# A helical minibinder against a DUF1572 protein

A lone phenylalanine stood among charged side chains at one end of a helical surface on the target, a DUF1572 domain-containing protein from Echinicola. Across this surface lay a 65-residue minibinder with two helices joined by a loop. Every structure and outcome described here was computed, and none was measured.

Target sequence: MENNKLVIETIKHAVFRLEENNAKIVSCLEWLSEDEVWEKPNEASNSMGNLVLHLCGNLTQYLLSALGKRKDERDRDAEFSASKIMNKQALIEKLTATVGQCVDLLQSLDQNSLETKYTVQGYHYSGVGNVIHAVEHFAYHTGQIAFWTKILRRKDLGFYAGMNLNKKNEG

Starting binder: MIDFGLTPEQSPYRRALIVIAAFDKMIQRHEGGGDPESEEYQRYRAAYREAARALVAEYKAARAR

Modelled complex:
């Protein structure tokens, strides 16, 4: 059965936002050192490395597991307790692979998949509810990563004594 | 054709990052991330997807060694 226009538009824009946010995070991580990726803003806050692992876990649970029928093996606590367990390249590759799998899944969905109810992490959402959550959650943490990246770059621009923030742009 | 400034001396990883960064910059030039139906977006997205696949394939190959 062919999907109606609303379904096609929903999937197109979900894909658009996931790919947009992956590119933003990759750009942020490329700019940062390995240590900066794992630096926590304070004791109550997570590192960007934690957030990337968290995004991978959430996307997998809400899309690949719920709608894609993958076995849910998520260990959410491990996402936030991790420190320096992966380098930048591995984090970028893991997130990019997870997003790619989600894009492939989304492009396989139909109206029935979007209307069906699923139980995820104890919540009871429609397929479209899970898609909206995944997109919203990804954008939320992308914003945190981008914001923290800008803060770290300001620390490097000499507003703080003894710091060299005069890095040259890469071509 | 988009000129990403790729060279043979760049690693496969570096080449993928350059393309992904170009896609991000194209998105940033447009309020709301641009128009996914536009020819500009479609060309950049096609390059992004090839770069993303290459990056993931290189990572898997390196781990298999």
């Amino acid at each position: 059965m062919e999907n109606n226009k609303l379904v096609i538009e929903t999937i197109k824009h979900a894909v658009f936002r996931l790919e947009e946010n992956n590119a933003k995070i990759v750009s942020c991580l490329e700019w940062l050192s390995e240590d900066e990726v794992w630096e926590k803003p304070n004791e109550a806050s997570n590192s960007m490395g934690n957030l990337v692992l968290h995004l991978c876990g959430n996307l997998t649970q809400y899309l690949l597991s719920a709608l894609g029928k993958r076995k849910d093996e998520r260990d959410r606590d491990a996402e936030f307790s991790a420190s320096k367990i992966m380098n930048k390249q591995a984090l970028i590759e893991k997130l990019t692979a997870t997003v790619g799998q989600c894009v492939d899944l989304l492009q396989s969905l139909d109206q029935n998949s979007l209307e069906t109810k699923y139980t995820v992490q104890g919540y009871h959402y429609s397929g479209v509810g899970n898609v909206i959550h995944a997109v919203e959650h990804f954008a939320y943490h992308t914003g945190q990563i981008a914001f923290w990246t800008k803060i770290l770059r300001r620390k490097d621009l000499g507003f703080y004594a003894g710091m060299n923030l005069n890095k040259k742009n890469e071509g | 054709m988009i000129d990403f400034g790729l060279t043979p001396e760049q690693s496969p990883y570096r080449r993928a990052l350059i393309v992904i960064a170009a896609f991000d910059k194209m998105i940033q030039r447009h309020e709301g991330g641009g128009d996914p139906e536009s020819e500009e977006y479609q060309r950049y997205r096609a390059a992004y997807r090839e770069a993303a696949r290459a990056l993931v394939a290189e990572y898997k190959a390196a781990r298999a060694r």

The binder's loop lay beside that phenylalanine, Phe16. Its first helix crossed target Ala23, Val26 and Glu30, and its second ran from target Glu19 to Glu93. Each design was compared with the parent sequence, the best one up to that point.

## The helices over target Gln89, Glu19 and Glu30

The predicted affinity conferred by Y13I roughly equalled that of the parent sequence. Binder Tyr13, on the first helix, had rested against target Gln89, which isoleucine only grazed. Small gains and losses elsewhere may have cancelled out, and tyrosine stayed.

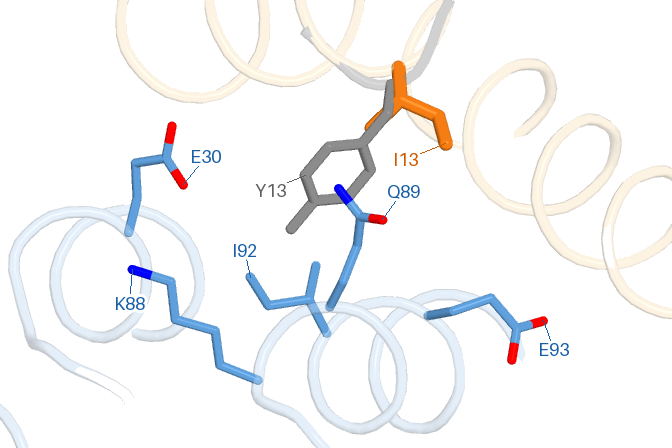
Y13I is shown with the old side chain in gray, the new one in orange, and target residues including Glu30, Gln89 and Ile92 in blue. Each close-up shows one of several predicted models, with close polar atoms joined by dashes; the discussion ignores those that don't recur across predictions.

The A52R variant was a stronger predicted binder than the parent sequence. On the second helix, binder Ala52 had scarcely reached target Thr96. Arginine lay along target Thr96 and Gly100 and formed a salt bridge with Glu19, so its length and charge probably both helped. The swap was kept.

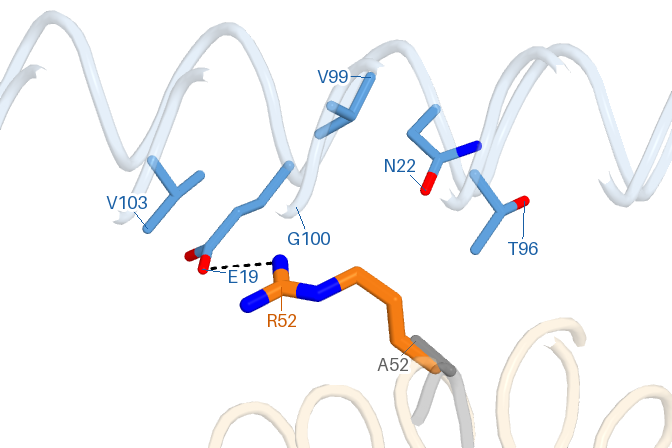
A52R is shown with target Glu19, Thr96 and Gly100.

L17V gave a better binder in the prediction and was carried forward. Binder Leu17, on the first helix, had touched target Glu30 and Ile92, whereas valine touched Val26 and Glu30. Binder Tyr13 also gained a hydrogen bond to target Glu30 and contact with Ile92 and Glu93. The shorter side chain may have let the neighbouring ring settle closer.

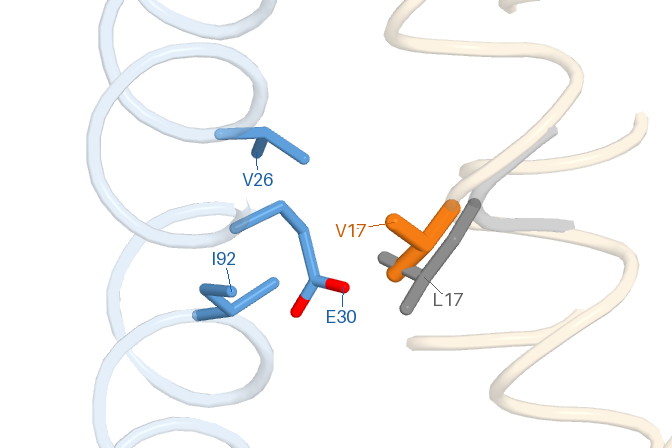
L17V is shown with target Val26, Glu30 and Ile92.

The modelled affinity conferred by Y13N trailed that of the parent sequence, and the swap was dropped. Asparagine made a hydrogen bond to target Glu93 but gave up tyrosine's bond to Glu30 and its packing across Gln89, Ile92 and Glu93. A small amide apparently could not replace the broad ring.

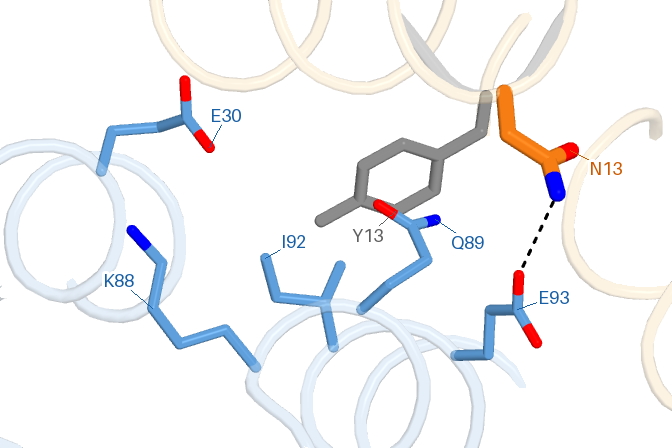
Y13N is shown with target Glu30, Gln89, Ile92 and Glu93.

## The connecting loop

The G34P variant was predicted to bind more strongly than the parent sequence and replaced it. Neither glycine nor proline at this loop position made lasting contact with the target, so contacts did not explain the gain. Proline restricts the backbone and may have steadied the loop.

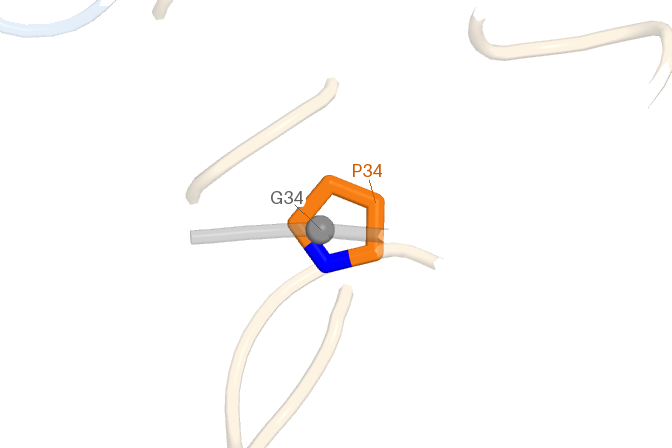
G34P is shown with no target residue near enough to be drawn.

## The surfaces around target Ala23 and Glu93

I20A + D24F + R52A + Y59A gave a worse predicted binder and was set aside. On the binder's first helix, Ala20 still touched target Ala23 and Val26, but Phe24 lost aspartate's salt bridge to target Lys24 and hydrogen bond to Ser27. On the second, Ala52 lost the bridge to target Glu19, and Ala59 reached only target Glu93. The missing polar contacts were a plausible cause, though no single swap could be blamed.

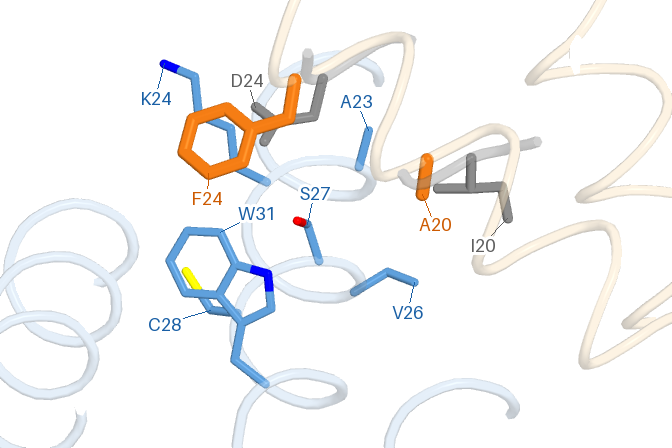
D24F + I20A is shown with target Ala23, Lys24, Val26 and Ser27.

The computed affinity conferred by Y59V about matched that of the parent sequence, which was retained. Binder Tyr59, late in the second helix, had covered target Glu93, Lys94 and Ala97, while valine met only Glu93. Binder Glu58 no longer sat near target Glu93, and relief of that repulsion may have offset the lost packing.

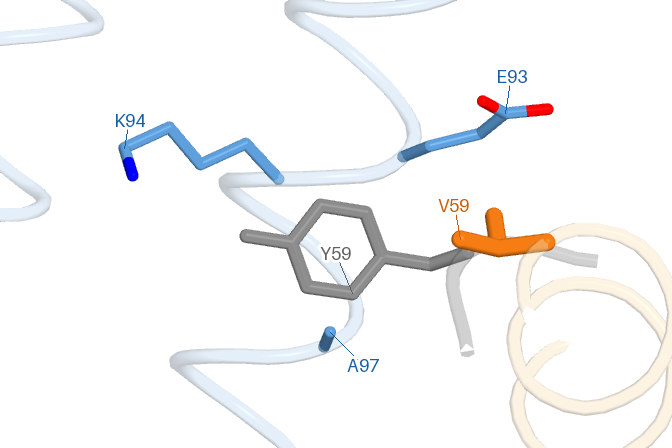
Y59V is shown with target Glu93, Lys94 and Ala97.

The Y13G variant was a weaker modelled binder than the parent sequence and was not kept. Glycine hardly reached target Gln89, where tyrosine had spanned Gln89, Ile92 and Glu93. As with asparagine, lost nonpolar bulk was a likely cause, and glycine may also have loosened the helix.

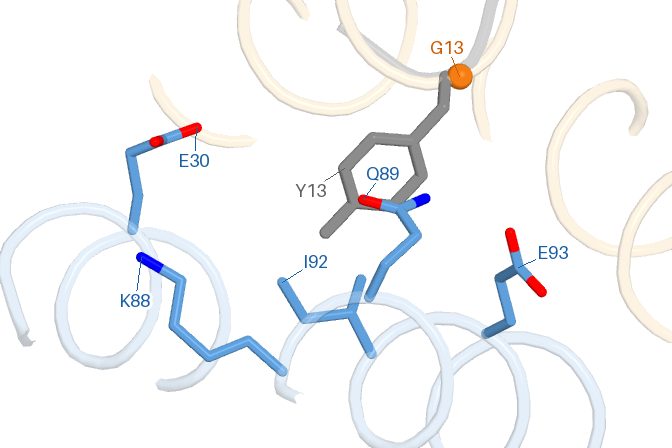
Y13G is shown with target Gln89, Ile92 and Glu93.

Y59A gave a better predicted binder and joined the parent sequence. Like valine, alanine kept contact with target Glu93, gave up Lys94 and Ala97, and ended the close approach of binder Glu58 to target Glu93. This time binder Leu55 also settled against that target glutamate, which perhaps explained why alanine did better than valine.

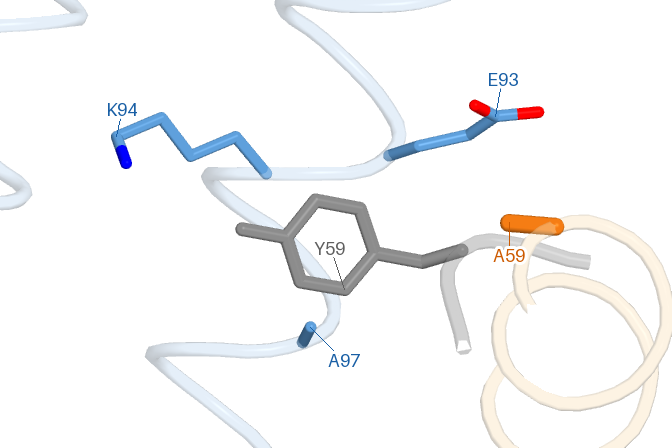
Y59A is shown with target Glu93, Lys94 and Ala97.

The expected affinity conferred by D3R + Y13L + I20S + D24Y fell far below that of the parent sequence, and none of these swaps was kept. The binder could not be placed reliably, so its new contacts were unknown. Binder Asp3 had made no lasting contact, but Tyr13, Ile20 and Asp24 had held the first helix against target Glu30, Val26 and Lys24, respectively. Changing them together may have unseated that helix.

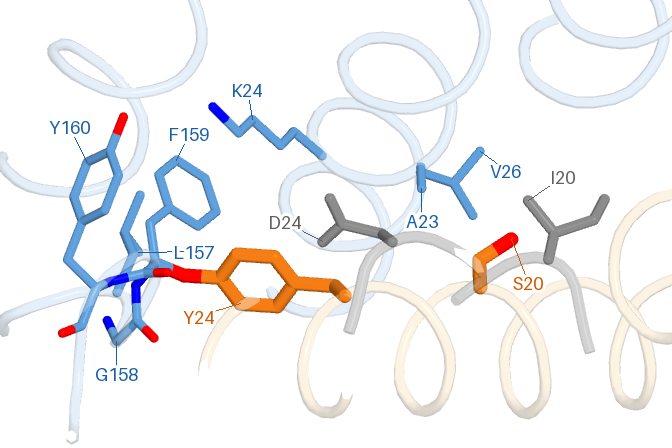
D24Y + I20S is shown with target residues including Ala23, Lys24 and Val26.

The I20W variant was a far weaker predicted binder than the parent sequence and was discarded. Binder Ile20 had sat on target Ala23 and Val26, whereas tryptophan reached Val26 and Thr96. Binder Val17 lost target Val26, and binder Phe23 lost target Glu19 and Glu20, suggesting that the large indole had pushed the helix out of place.

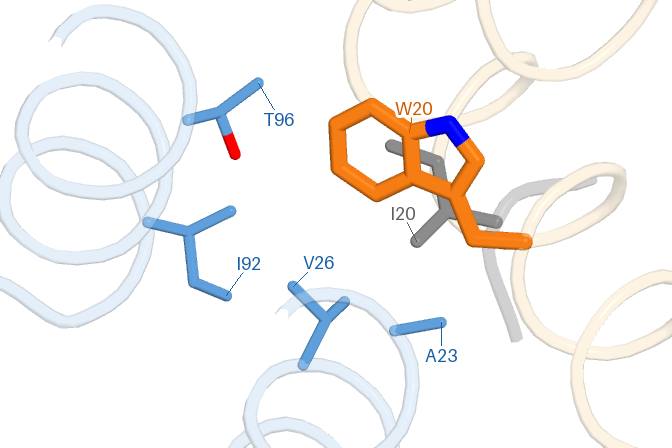
I20W is shown with target Ala23, Val26, Ile92 and Thr96.

## Across the site from target Phe16 to Glu93

A21T + P36L + R52A + A62R gave a better computed binder, and all four swaps were carried forward. On the first helix, Thr21 rested on target Val26 and Ser27, where alanine had only brushed Ser27. In the loop, Leu36 added target His13 to proline's contact with Phe16. Late in the second helix, Arg62 formed a new salt bridge with target Glu93. Together these gains seemed to outweigh the loss of binder Arg52 and its bridge to target Glu19, though their separate contributions were unknown.

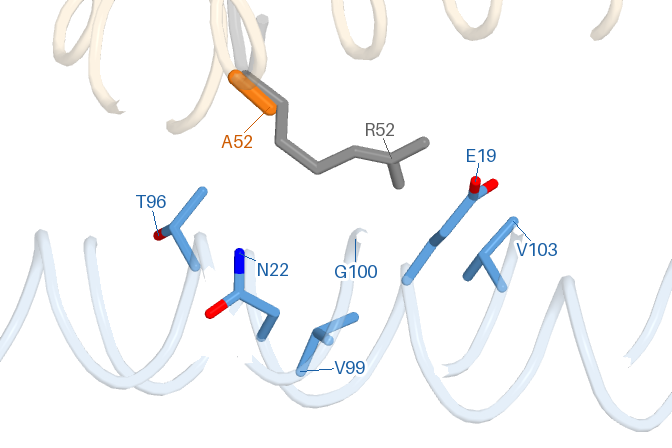
R52A is shown with target Glu19, Thr96 and Gly100.

The predicted affinity conferred by L55Y trailed that of the parent sequence, so leucine stayed. Binder Leu55, on the second helix, had lain on target Glu93 and Thr96. Tyrosine left Thr96 for target Gln89 and hydrogen-bonded to its backbone, while binder Arg63 took over the Glu93 bridge from Arg62. The new bond apparently did not repay the altered packing.

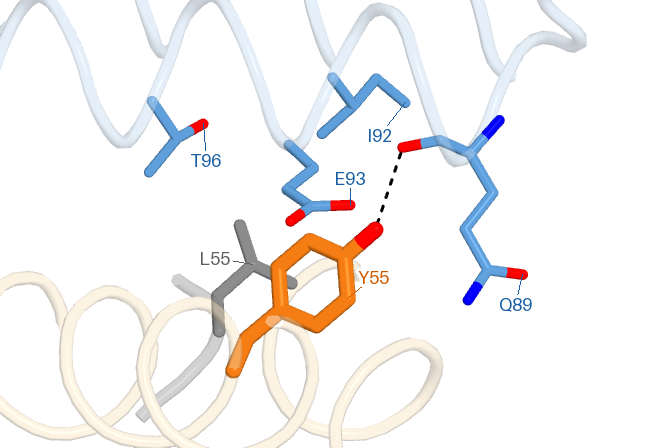
L55Y is shown with target Gln89, Ile92, Glu93 and Thr96.

The P34W + Y41R + R49H + A52Y variant was a far weaker modelled binder than the parent sequence and was dropped. In the binder's loop, Trp34 lost the contact that proline had by then made with target Phe16. On the second helix, Arg41 still touched that ring, His49 lost arginine's salt bridge to target Asp104, and Tyr52 added packing on target Thr96 and Gly100. The first helix also lost contacts with target Val26 and Glu30. The decline could not be assigned to one swap.

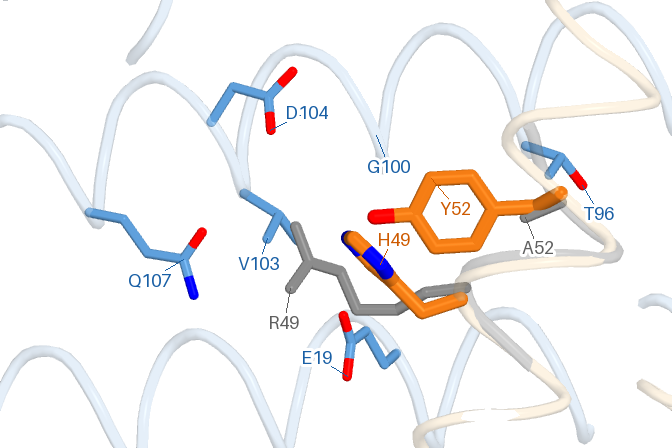
A52Y + R49H is shown with target Glu19, Thr96, Gly100 and Asp104.

## The polar side chains of target Glu19, Ser27 and Glu93

R45Y gave a worse predicted binder and was not kept. Binder Arg45, on the second helix, had formed a salt bridge with target Glu19. Tyrosine lay against that glutamate and hydrogen-bonded to it, and binder Tyr48 gained a similar bond, but neutral donors seemed a poor substitute for a positive charge.

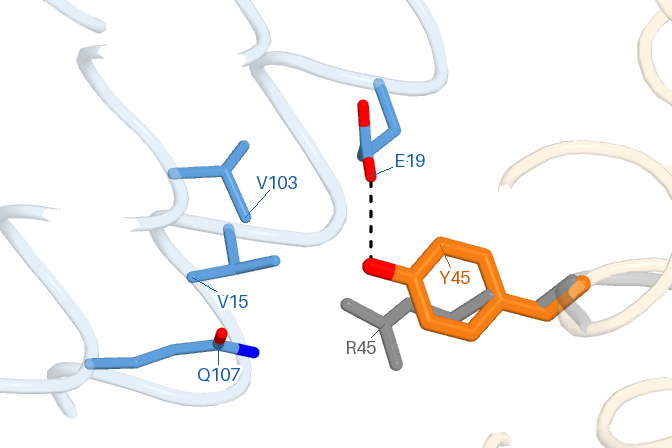
R45Y is shown with target Val15, Glu19, Val103 and Gln107.

The computed affinity conferred by T21V was about equal to that of the parent sequence, and threonine remained. Valine kept the contact with target Ser27 but not Val26. The two side chains are similar in shape, so the threonine hydroxyl probably contributed little.

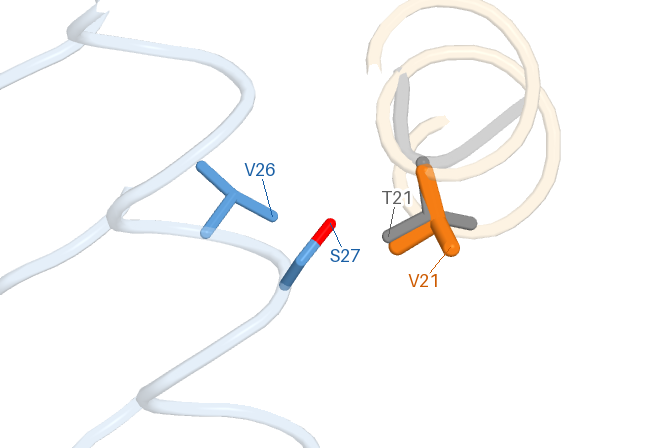
T21V is shown with target Val26 and Ser27.

The R62D variant was predicted to bind more weakly than the parent sequence, and arginine stayed. Binder Arg62 had paired with target Glu93, whereas aspartate made no lasting contact. A short, negative side chain was presumably ill suited to facing a glutamate.

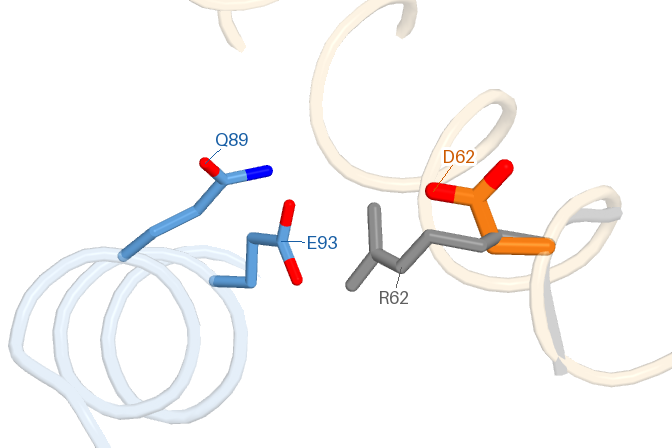
R62D is shown with target Gln89 and Glu93.

## The whole interface

The best design came from A21T + P36L + R52A + A62R and differed from the start by L17V + A21T + G34P + P36L + Y59A + A62R. Its predicted binding ranked far above that of the start, and its interface was modelled with confidence.

Final binder: MIDFGLTPEQSPYRRAVIVITAFDKMIQRHEGGPDLESEEYQRYRAAYREAARALVAEAKARRAR

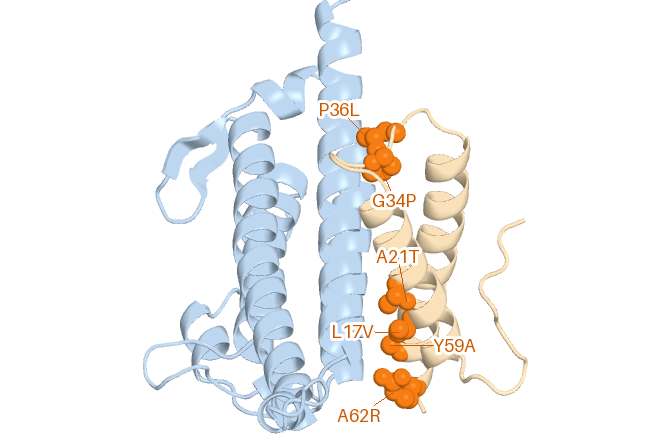
The final complex is shown with the target in pale blue, the binder in pale orange, and side chains that differ from the start as orange spheres.

On the binder's first helix, the predictions favored closely fitted side chains: Val17 and Ile20 over target Val26, with threonine or valine at position 21. Binder position 13 suited a large residue beside target Gln89 and Ile92, with tyrosine outranking asparagine and glycine, and isoleucine matching it in the starting design. Binder Asp24 paired with target Lys24 and Ser27, although it was never changed alone. In the loop, Pro34 was favored, and it joined binder Ile27, Leu36 and Tyr41 around target Phe16.

On the second helix, the predictions favored leucine at 55, a small alanine at 59, and positive charges facing the target's acids, most clearly binder Arg45 at Glu19 and binder Arg62 at Glu93. Binder Arg49 bridged to target Asp104, and binder Arg52 helped alone but was absent from the best design. The choices to avoid, by the same predictions, were bulky aromatic rings at binder positions 20 and 55, small residues at 13, and loss or reversal of the charge at 45 and 62.